User: How can a nanobody grip a surface that mixes charged side chains, greasy ones and exposed backbone? The target is a bacterial DUF3870 domain-containing protein.

Target sequence: MYAEHTCFVVGESKSPGNNAITKKYDSFFAGFVVDMKSHEIVDVECTAMLDITVYFVHSLFIGKKMTDGDSVEQAITNRYFGSSQKALIVAFKQAQLKYCDIMNI

Starting nanobody: QVQLQESGGGLVAAGGSLRLSCAASGNISVPFAMGWYRQAPGKERELVASITSNGRANYADSVKGRFTISRDNAKNTVYLAMASLKPEDTAVYYCAADLFLNSGSDLSRPSAYKYWGQGTQVTVSS

Predicted structure:
């Protein structure tokens, strides 16, 4: 159960070159639960085929701040070597922009 | 991974107007901050104006009331409308961008920006 001073923000990264025949949705999503008082990321989940990927990504983000973009990017770049590395960075970037708009910062 | 392309510089008479544009390209989402810096011969690069993705603008005192920064997030483009130009405004104008918000970062300083354009010359004749 999340405290009332948290919010939920979702970022998306779309793959280029989708075609309508496949109806395939090569979109990557990352959802962030953020403490609006401290800007701390208190929970995160992303699109993944493996449960361990979800757990590892969770461990990368927890304790970081939504307002410290370079720190988050560095953690992903240094430790997450999955094929979705760029997608995760882009999804986080979108989520940060949405959060900035919500918080007027 | 991000490239910035300025346009709109040139020669203009004092009191005249120019509009600078800078398009960001590459594998990016909307940059958090974009801005314009200028450098006259023998001087340090200085802030002219900056703008965040949600439209919060900041201006150097020397250009307030004469210059207006704006951005089009759909095109990843920042604009600088320059009016009432003075010979003192003569400089190379550089576009700059920073992709992420970082708490504690000072957007008035060049060190806050990772990406820079090649610059465009603005010359104001008396």
């Amino acid at each position: 159960m999340y405290a009332e001073h948290t919010c939920f923000v979702v970022g998306e990264s779309k793959s280029p070159g989708n075609n309508a025949i496949t109806k395939k949705y090569d979109s990557f999503f990352a959802g962030f639960v953020v403490d609006m008082k401290s800007h701390e990321i208190v929970d995160v989940e992303c699109t993944a085929m493996l449960d361990i990927t979800v757990y590892f990504v969770h461990s990368l983000f927890i304790g970081k701040k939504m307002t410290d973009g370079d720190s988050v990017e560095q953690a992903i770049t240094n430790r997450y070597f999955g094929s979705s590395q760029k997608a995760l960075i882009v999804a986080f970037k979108q989520a940060q922009l949405k959060y900035c708009d919500i918080m007027n910062i | 991974q991000v490239q910035l392309q300025e346009s709109g510089g040139g020669l203009v008479a004092a009191g005249g107007s120019l509009r600078l544009s800078c398009a960001a390209s590459g594998n990016i989402s909307v940059p958090f901050a974009m801005g314009w810096y200028r450098q006259a011969p023998g001087k340090e690069r200085e802030l002219v104006a900056s703008i965040t993705s949600n439209g919060r603008a900041n201006y150097a005192d020397s250009v307030k009331g004469r210059f207006t920064i704006s951005r089009d997030n759909a095109k990843n483009t920042v604009y600088l409308a320059m009016a009432s130009l003075k010979p003192e405004d003569t400089a190379v104008y550089y576009c700059a961008a920073d992709l992420f918000l970082n708490s504690g970062s000072d957007l008035s300083r060049p060190s806050a920006y990772k990406y820079w354009g090649q610059g465009t010359q603005v010359t104001v004749s008396s």

Model: It has to cover the greasy parts while finding partners for the polar groups it buries. Here the binder's CDR3 lies across the target's Thr67 to Asp70 stretch and the helix carrying Lys93 and Gln96. CDR1 meets that helix too, and CDR2 reaches the target's C-terminus. Numbering is sequential along each chain, with no antibody scheme.

All structures and binding effects here are predicted from modelled interfaces, not measured. Each mutant is compared with the incumbent, the best design so far.

User: What happens with N54D in CDR2 and L99M in CDR3 together?

Model: The pair is computed to be strongly unfavorable. Binder Asn54 hydrogen-bonds to the backbone of target Ile105, and the backbone of binder Leu99 to target Lys93. The mutant has no reliable pose. Aspartate cannot donate a hydrogen bond as asparagine does, which may matter, but neither swap is isolated.

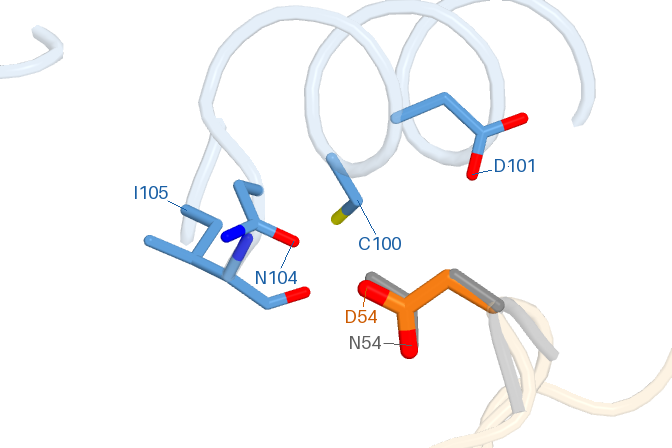
N54D overlaid on the earlier pose near target Cys100, Asp101, Asn104 and Ile105, with the old side chain gray, the new one orange and target residues blue. Only one of the repeated predictions is pictured each time, with dashes for its possible hydrogen bonds; the description keeps to bonds found in a majority of the models.

User: And F32W in CDR1 with S103N in CDR3?

Model: This combination is computed to be unfavorable. Binder Phe32 rests on target Leu97, while binder Ser103 hydrogen-bonds to target Thr67 and Asp68. Both swaps add bulk, but with the mutant's placement uncertain, the blame cannot be divided.

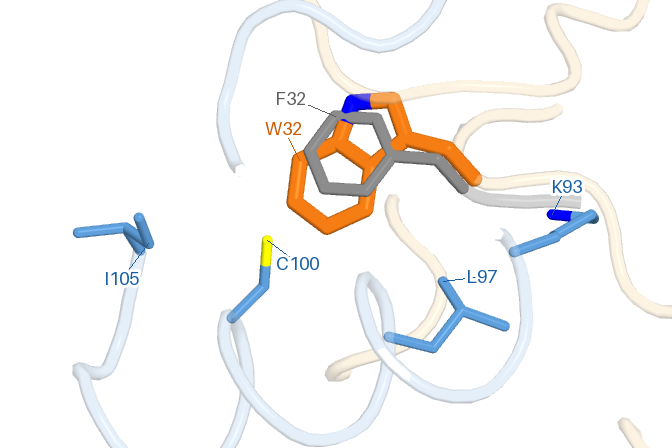
F32W with target Lys93, Leu97, Cys100 and Ile105.

User: What about S103N alone?

Model: Alone, it is computed to be very unfavorable, and no dependable pose emerges. The serine pairs backbone to backbone with target Thr67 and bonds to Asp68 through both backbone and hydroxyl. Asparagine is also polar, but probably too long for that arrangement. Why the double mutant suffers less is unexplained.

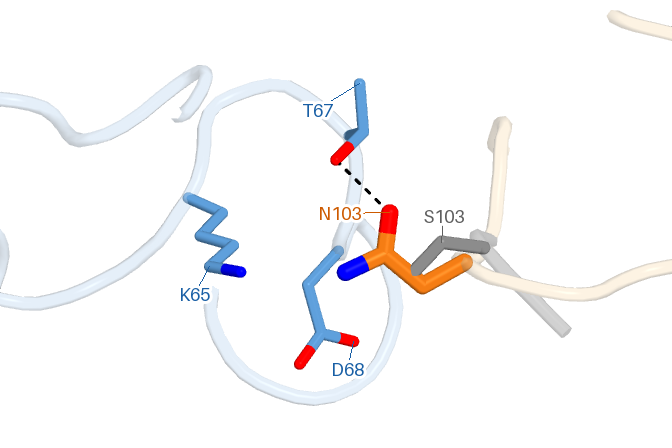
S103N beside target Lys65, Thr67 and Asp68.

User: Suppose CDR3 takes L101Q and S103D.

Model: The computed effect is heavily unfavorable. Binder Leu101 nestles against target Thr67, Gln96 and Cys100, its backbone bonding to Gln96 and Gly69. The mutant cannot be placed with confidence. Glutamine may be too polar for that niche, and aspartate may repel target Asp68; either could be responsible.

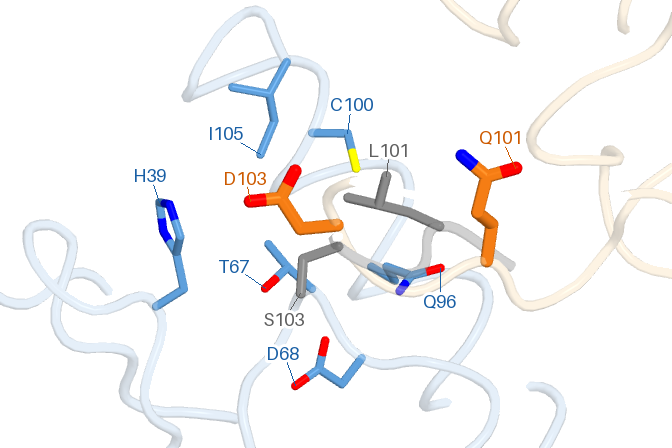
L101Q and S103D overlaid on the earlier pose near target His39, Thr67, Asp68, Gln96, Cys100 and Ile105.

User: How does S29I in CDR1 fare?

Model: It is computed to be sharply unfavorable, leaving the pose in doubt. Binder Ser29 only brushes target Lys93, so lost contacts explain little. A branched, greasy side chain might crowd the lysine or reshape the loop.

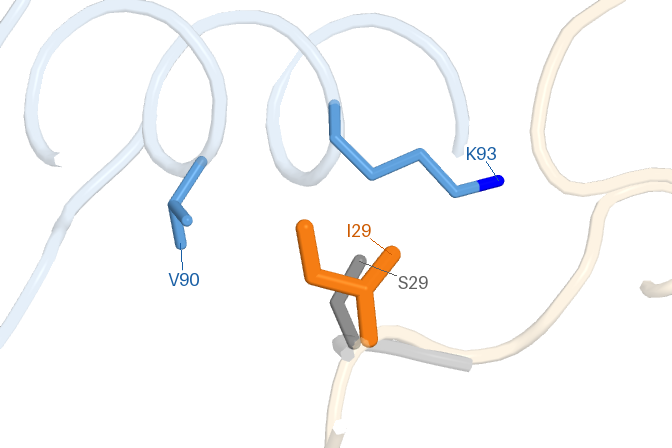
S29I overlaid on the earlier pose near target Val90 and Lys93.

User: And R56H in CDR2?

Model: That is computed to be about neutral, so the incumbent stays. Binder Arg56 hydrogen-bonds to the backbone of target Asn104 and leans on Ile105. The shorter histidine makes no lasting contact, which suggests those interactions are dispensable.

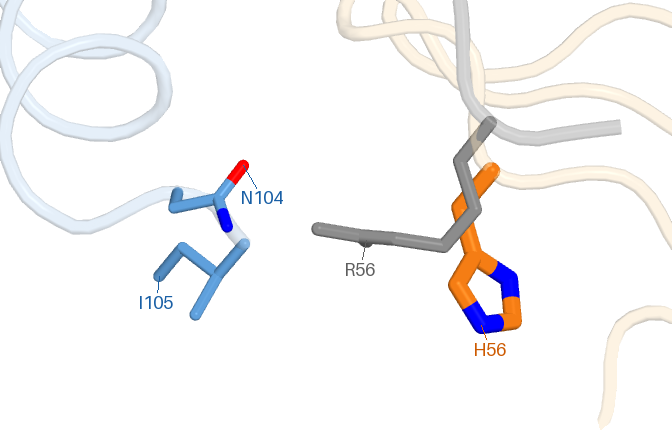
R56H near target Asn104 and Ile105.

User: What does F100M do in CDR3?

Model: The swap is computed to be unfavorable. The ring of binder Phe100 sits against target Gly69, Glu73, Phe92 and Lys93. Methionine stays hydrophobic but gives no trustworthy pose, perhaps because a flexible chain fills this pocket less well than a flat ring.

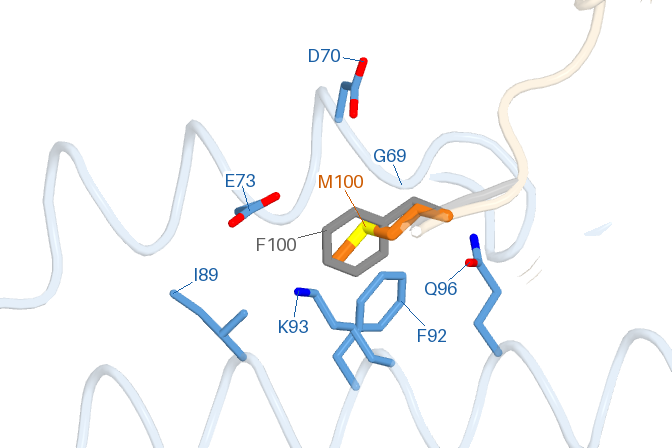
F100M among target Gly69, Asp70, Glu73, Ile89, Phe92, Lys93 and Gln96.

User: And F100I?

Model: Isoleucine is computed to be strongly unfavorable, again without a settled pose. It branches near the backbone and probably cannot reach across the surface the ring covers.

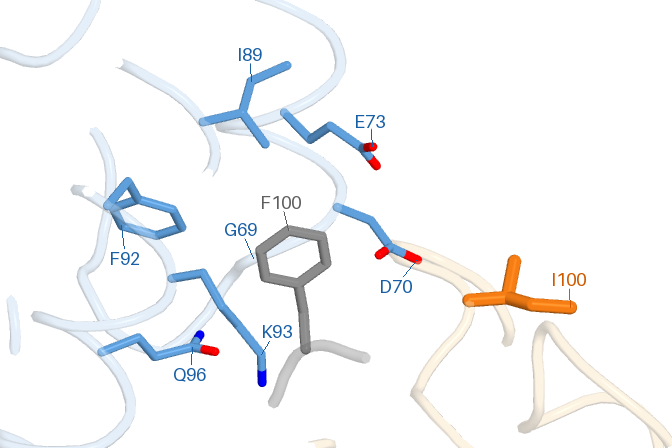
F100I overlaid on the earlier pose among target Gly69, Asp70, Glu73, Ile89, Phe92, Lys93 and Gln96.

User: What about F100L with S103G?

Model: Together they are computed to be highly unfavorable, and the binder's placement is unclear. Leucine removes the ring, while glycine removes the hydroxyl that bonds to target Asp68 and may loosen CDR3. Their shares are unknown.

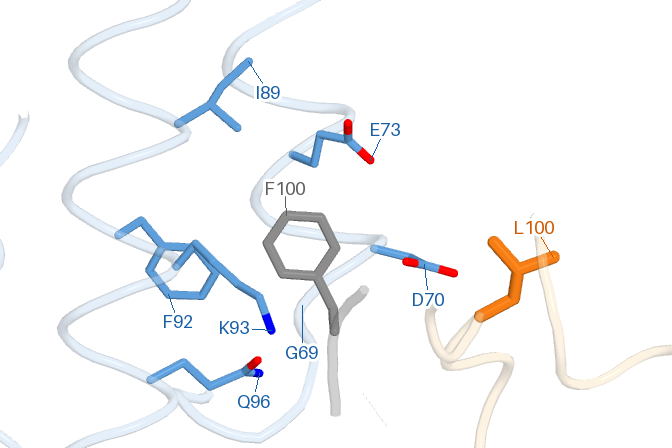
F100L overlaid on the earlier pose among target Gly69, Asp70, Glu73, Ile89, Phe92, Lys93 and Gln96.

User: How is N102D in CDR3 received?

Model: Its computed effect is severely unfavorable. Binder Asn102 hydrogen-bonds to the backbone of target Gly69 and Asp70 and to the Asp70 side chain, against which it also lies. No convincing pose survives. Aspartate keeps the shape but trades a donor for negative charge beside an acid, a likely mismatch.

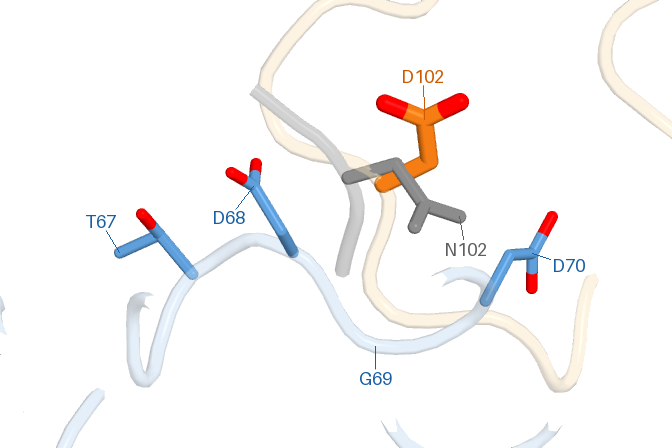
N102D overlaid on the earlier pose near target Thr67, Asp68, Gly69 and Asp70.

User: And R56M?

Model: This one is computed to be strongly unfavorable, with no reliable pose. Losing the arginine's contacts cannot be the whole reason, since histidine loses them harmlessly. The position may prefer a polar side chain.

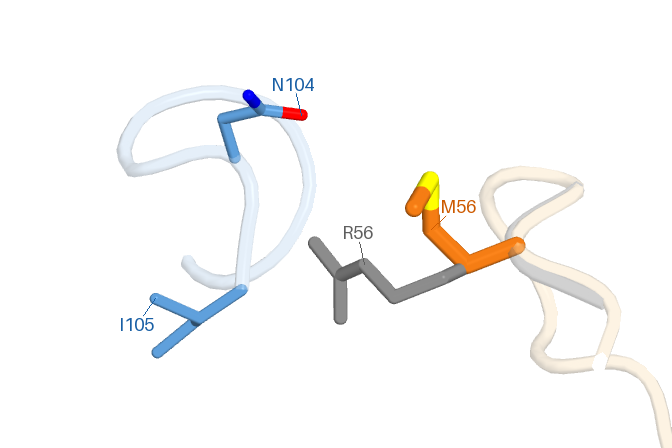
R56M overlaid on the earlier pose near target Asn104 and Ile105.

User: What does F100W do?

Model: It is computed to be favorable, and the mutant becomes the incumbent. Binder Trp100 keeps the packing on target Gly69, Glu73, Phe92 and Lys93, extends it to Ile89, and hydrogen-bonds to Glu73. The indole appears to suit a greasy pocket with an acidic edge, offering a broader ring and an NH donor. A close approach between two acids, binder Asp98 and target Asp70, also disappears in this model.

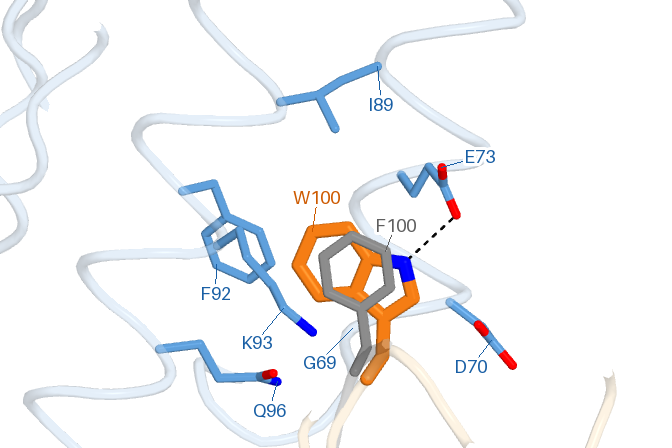
F100W among target Gly69, Asp70, Glu73, Ile89, Phe92, Lys93 and Gln96.

User: What about N102R?

Model: Arginine is computed to be very unfavorable, and the pose becomes uncertain. Although its charge complements target Asp70, it is probably too long to reproduce the asparagine's close bonds to the target backbone.

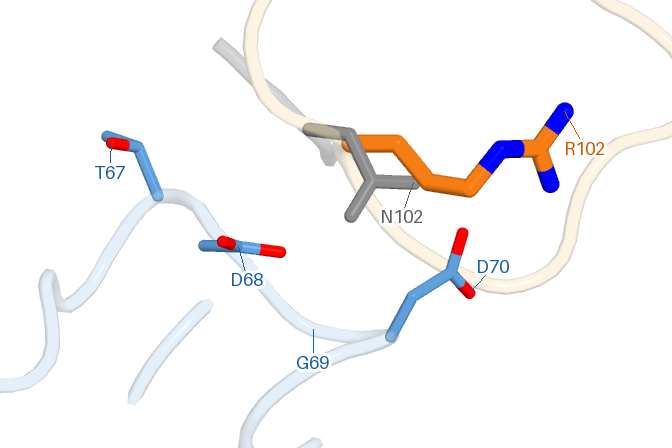
N102R beside target Thr67, Asp68, Gly69 and Asp70.

User: And S53A in CDR2?

Model: The swap is computed to be favorable and joins F100W in the incumbent. The contacts do not show why: serine and alanine both merely graze target Leu97, and binder Val30 stops packing on that residue. Shedding a hydroxyl beside a leucine may help.

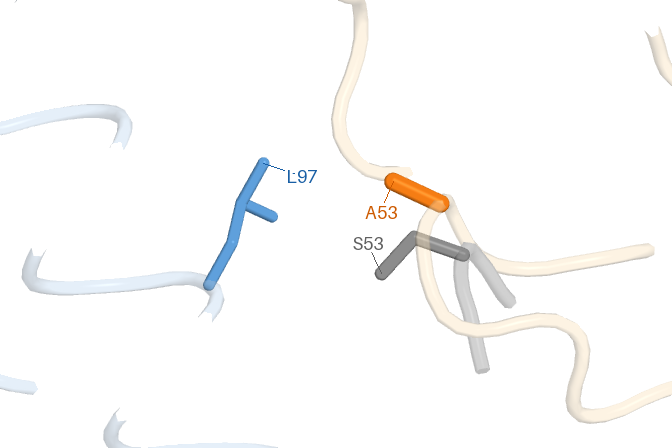
S53A next to target Leu97.

User: How does S29Y fare?

Model: Tyrosine is computed to be heavily unfavorable, with no secure placement. The serine's slight touch on target Lys93 seems too little to account for that. Taken with isoleucine, the result suggests this position tolerates bulk poorly.

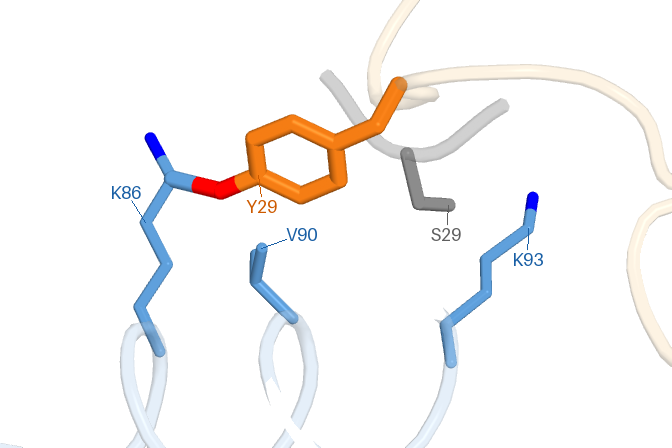
S29Y near target Lys86, Val90 and Lys93.

User: What happens with N102E?

Model: The computed outcome is strongly unfavorable, and the pose is unresolved. Glutamate adds length and negative charge beside target Asp70. With both acids and arginine faring badly, the position seems to need asparagine's compact, neutral amide.

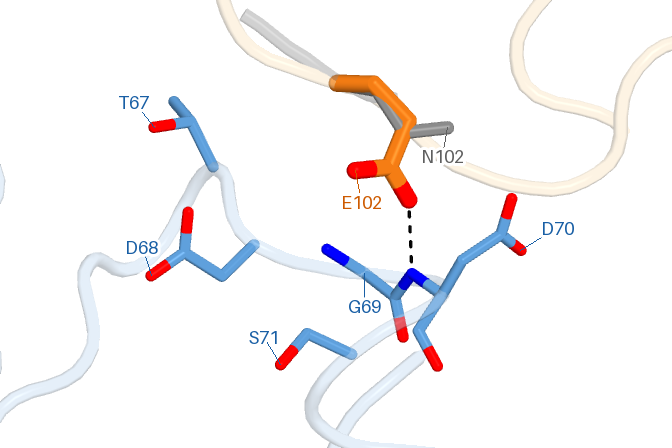
N102E beside target Thr67, Asp68, Gly69, Asp70 and Ser71.

User: And F32D?

Model: It is computed to be sharply unfavorable. In the incumbent, binder Phe32 only skims target Lys93, Leu97 and Cys100, yet the mutant has no credible pose. A charge may sit poorly by that greasy patch, or the ring may support the binder's own loops.

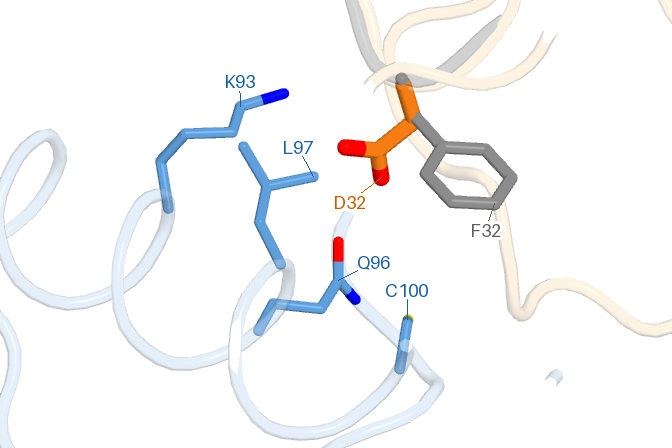
F32D overlaid on the earlier pose near target Lys93, Gln96, Leu97 and Cys100.

User: What about A53P?

Model: Proline is computed to be highly unfavorable and leaves the placement unsure. Binder Ala53 hardly meets target Leu97, so the cause may be internal: proline restricts the backbone and removes its NH, possibly distorting CDR2.

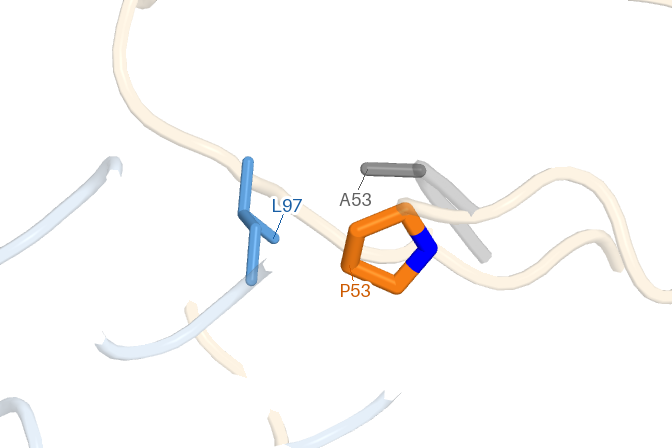
A53P overlaid on the earlier pose near target Leu97.

User: And R56H in CDR2 together with S105L in CDR3?

Model: The pair is computed to be favorable, and both swaps enter the incumbent. Binder Ser105 has no lasting contact, whereas leucine settles against target His39, Thr67, Tyr99 and Met103. Binder position 56 trades arginine's packing on target Ile105 for histidine's packing and hydrogen bond with Asp101.

Elsewhere, binder Ser29 gains a hydrogen bond to target Lys93, and binder Phe32 packs against Gln96 and Leu97, while binder Ser103 loses its bonds to Asp68. Covering a largely hydrophobic patch with leucine is a plausible source of the gain, since R56H alone is neutral in the starting design. Still, S105L is never isolated, and the histidine now makes contacts of its own.

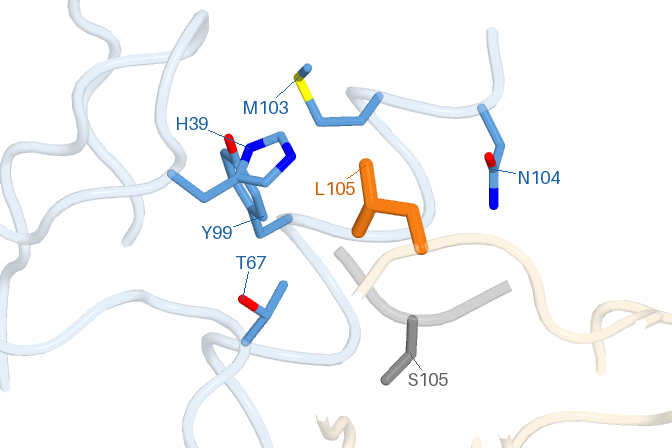
S105L, with the old binder overlaid on the new pose, among target His39, Thr67, Tyr99, Met103 and Asn104.

User: Which design is best overall?

Model: The one carrying S53A, R56H, F100W and S105L. Relative to the start, that set is computed to be strongly favorable, and the modelled interface is confident.

Final nanobody: QVQLQESGGGLVAAGGSLRLSCAASGNISVPFAMGWYRQAPGKERELVASITANGHANYADSVKGRFTISRDNAKNTVYLAMASLKPEDTAVYYCAADLWLNSGLDLSRPSAYKYWGQGTQVTVSS

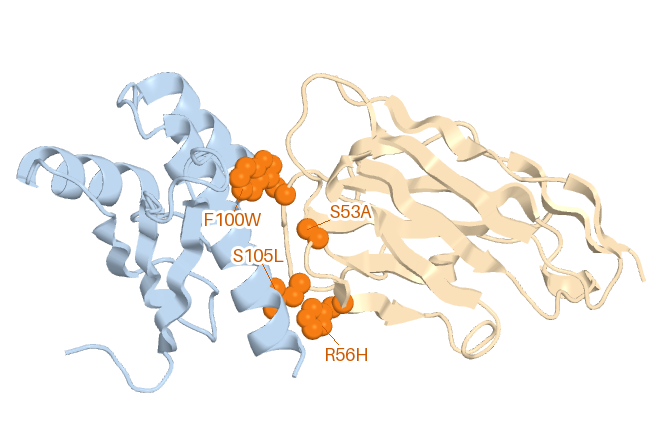
The whole final complex, with the target pale blue, the binder pale orange and side chains that differ from the start as orange spheres.

User: So what does this target want from a binder?

Model: The predictions favor an interface carried by CDR3. Binder position 100 wants a large aromatic, best of all tryptophan among those tried, lying against target Ile89, Phe92 and Lys93 and donating a hydrogen bond to Glu73. Binder Asn102 and Ser103 supply short, neutral polar residues along target Thr67 to Asp70. Binder Leu101 and Leu105 cover the surface around target Thr67, Gln96, Tyr99 and Met103, though the evidence for each comes from paired swaps.

In the supporting loops, the predictions favor a small serine at binder position 29 beside target Lys93, Phe32 and Ala53 by target Leu97, and a polar residue at binder position 56, where histidine can reach target Asp101.

On the binder, they argue against non-aromatic replacements at 100, either charge at 102, asparagine at 103, bulk at 29, aspartate at 32, proline at 53 and methionine at 56.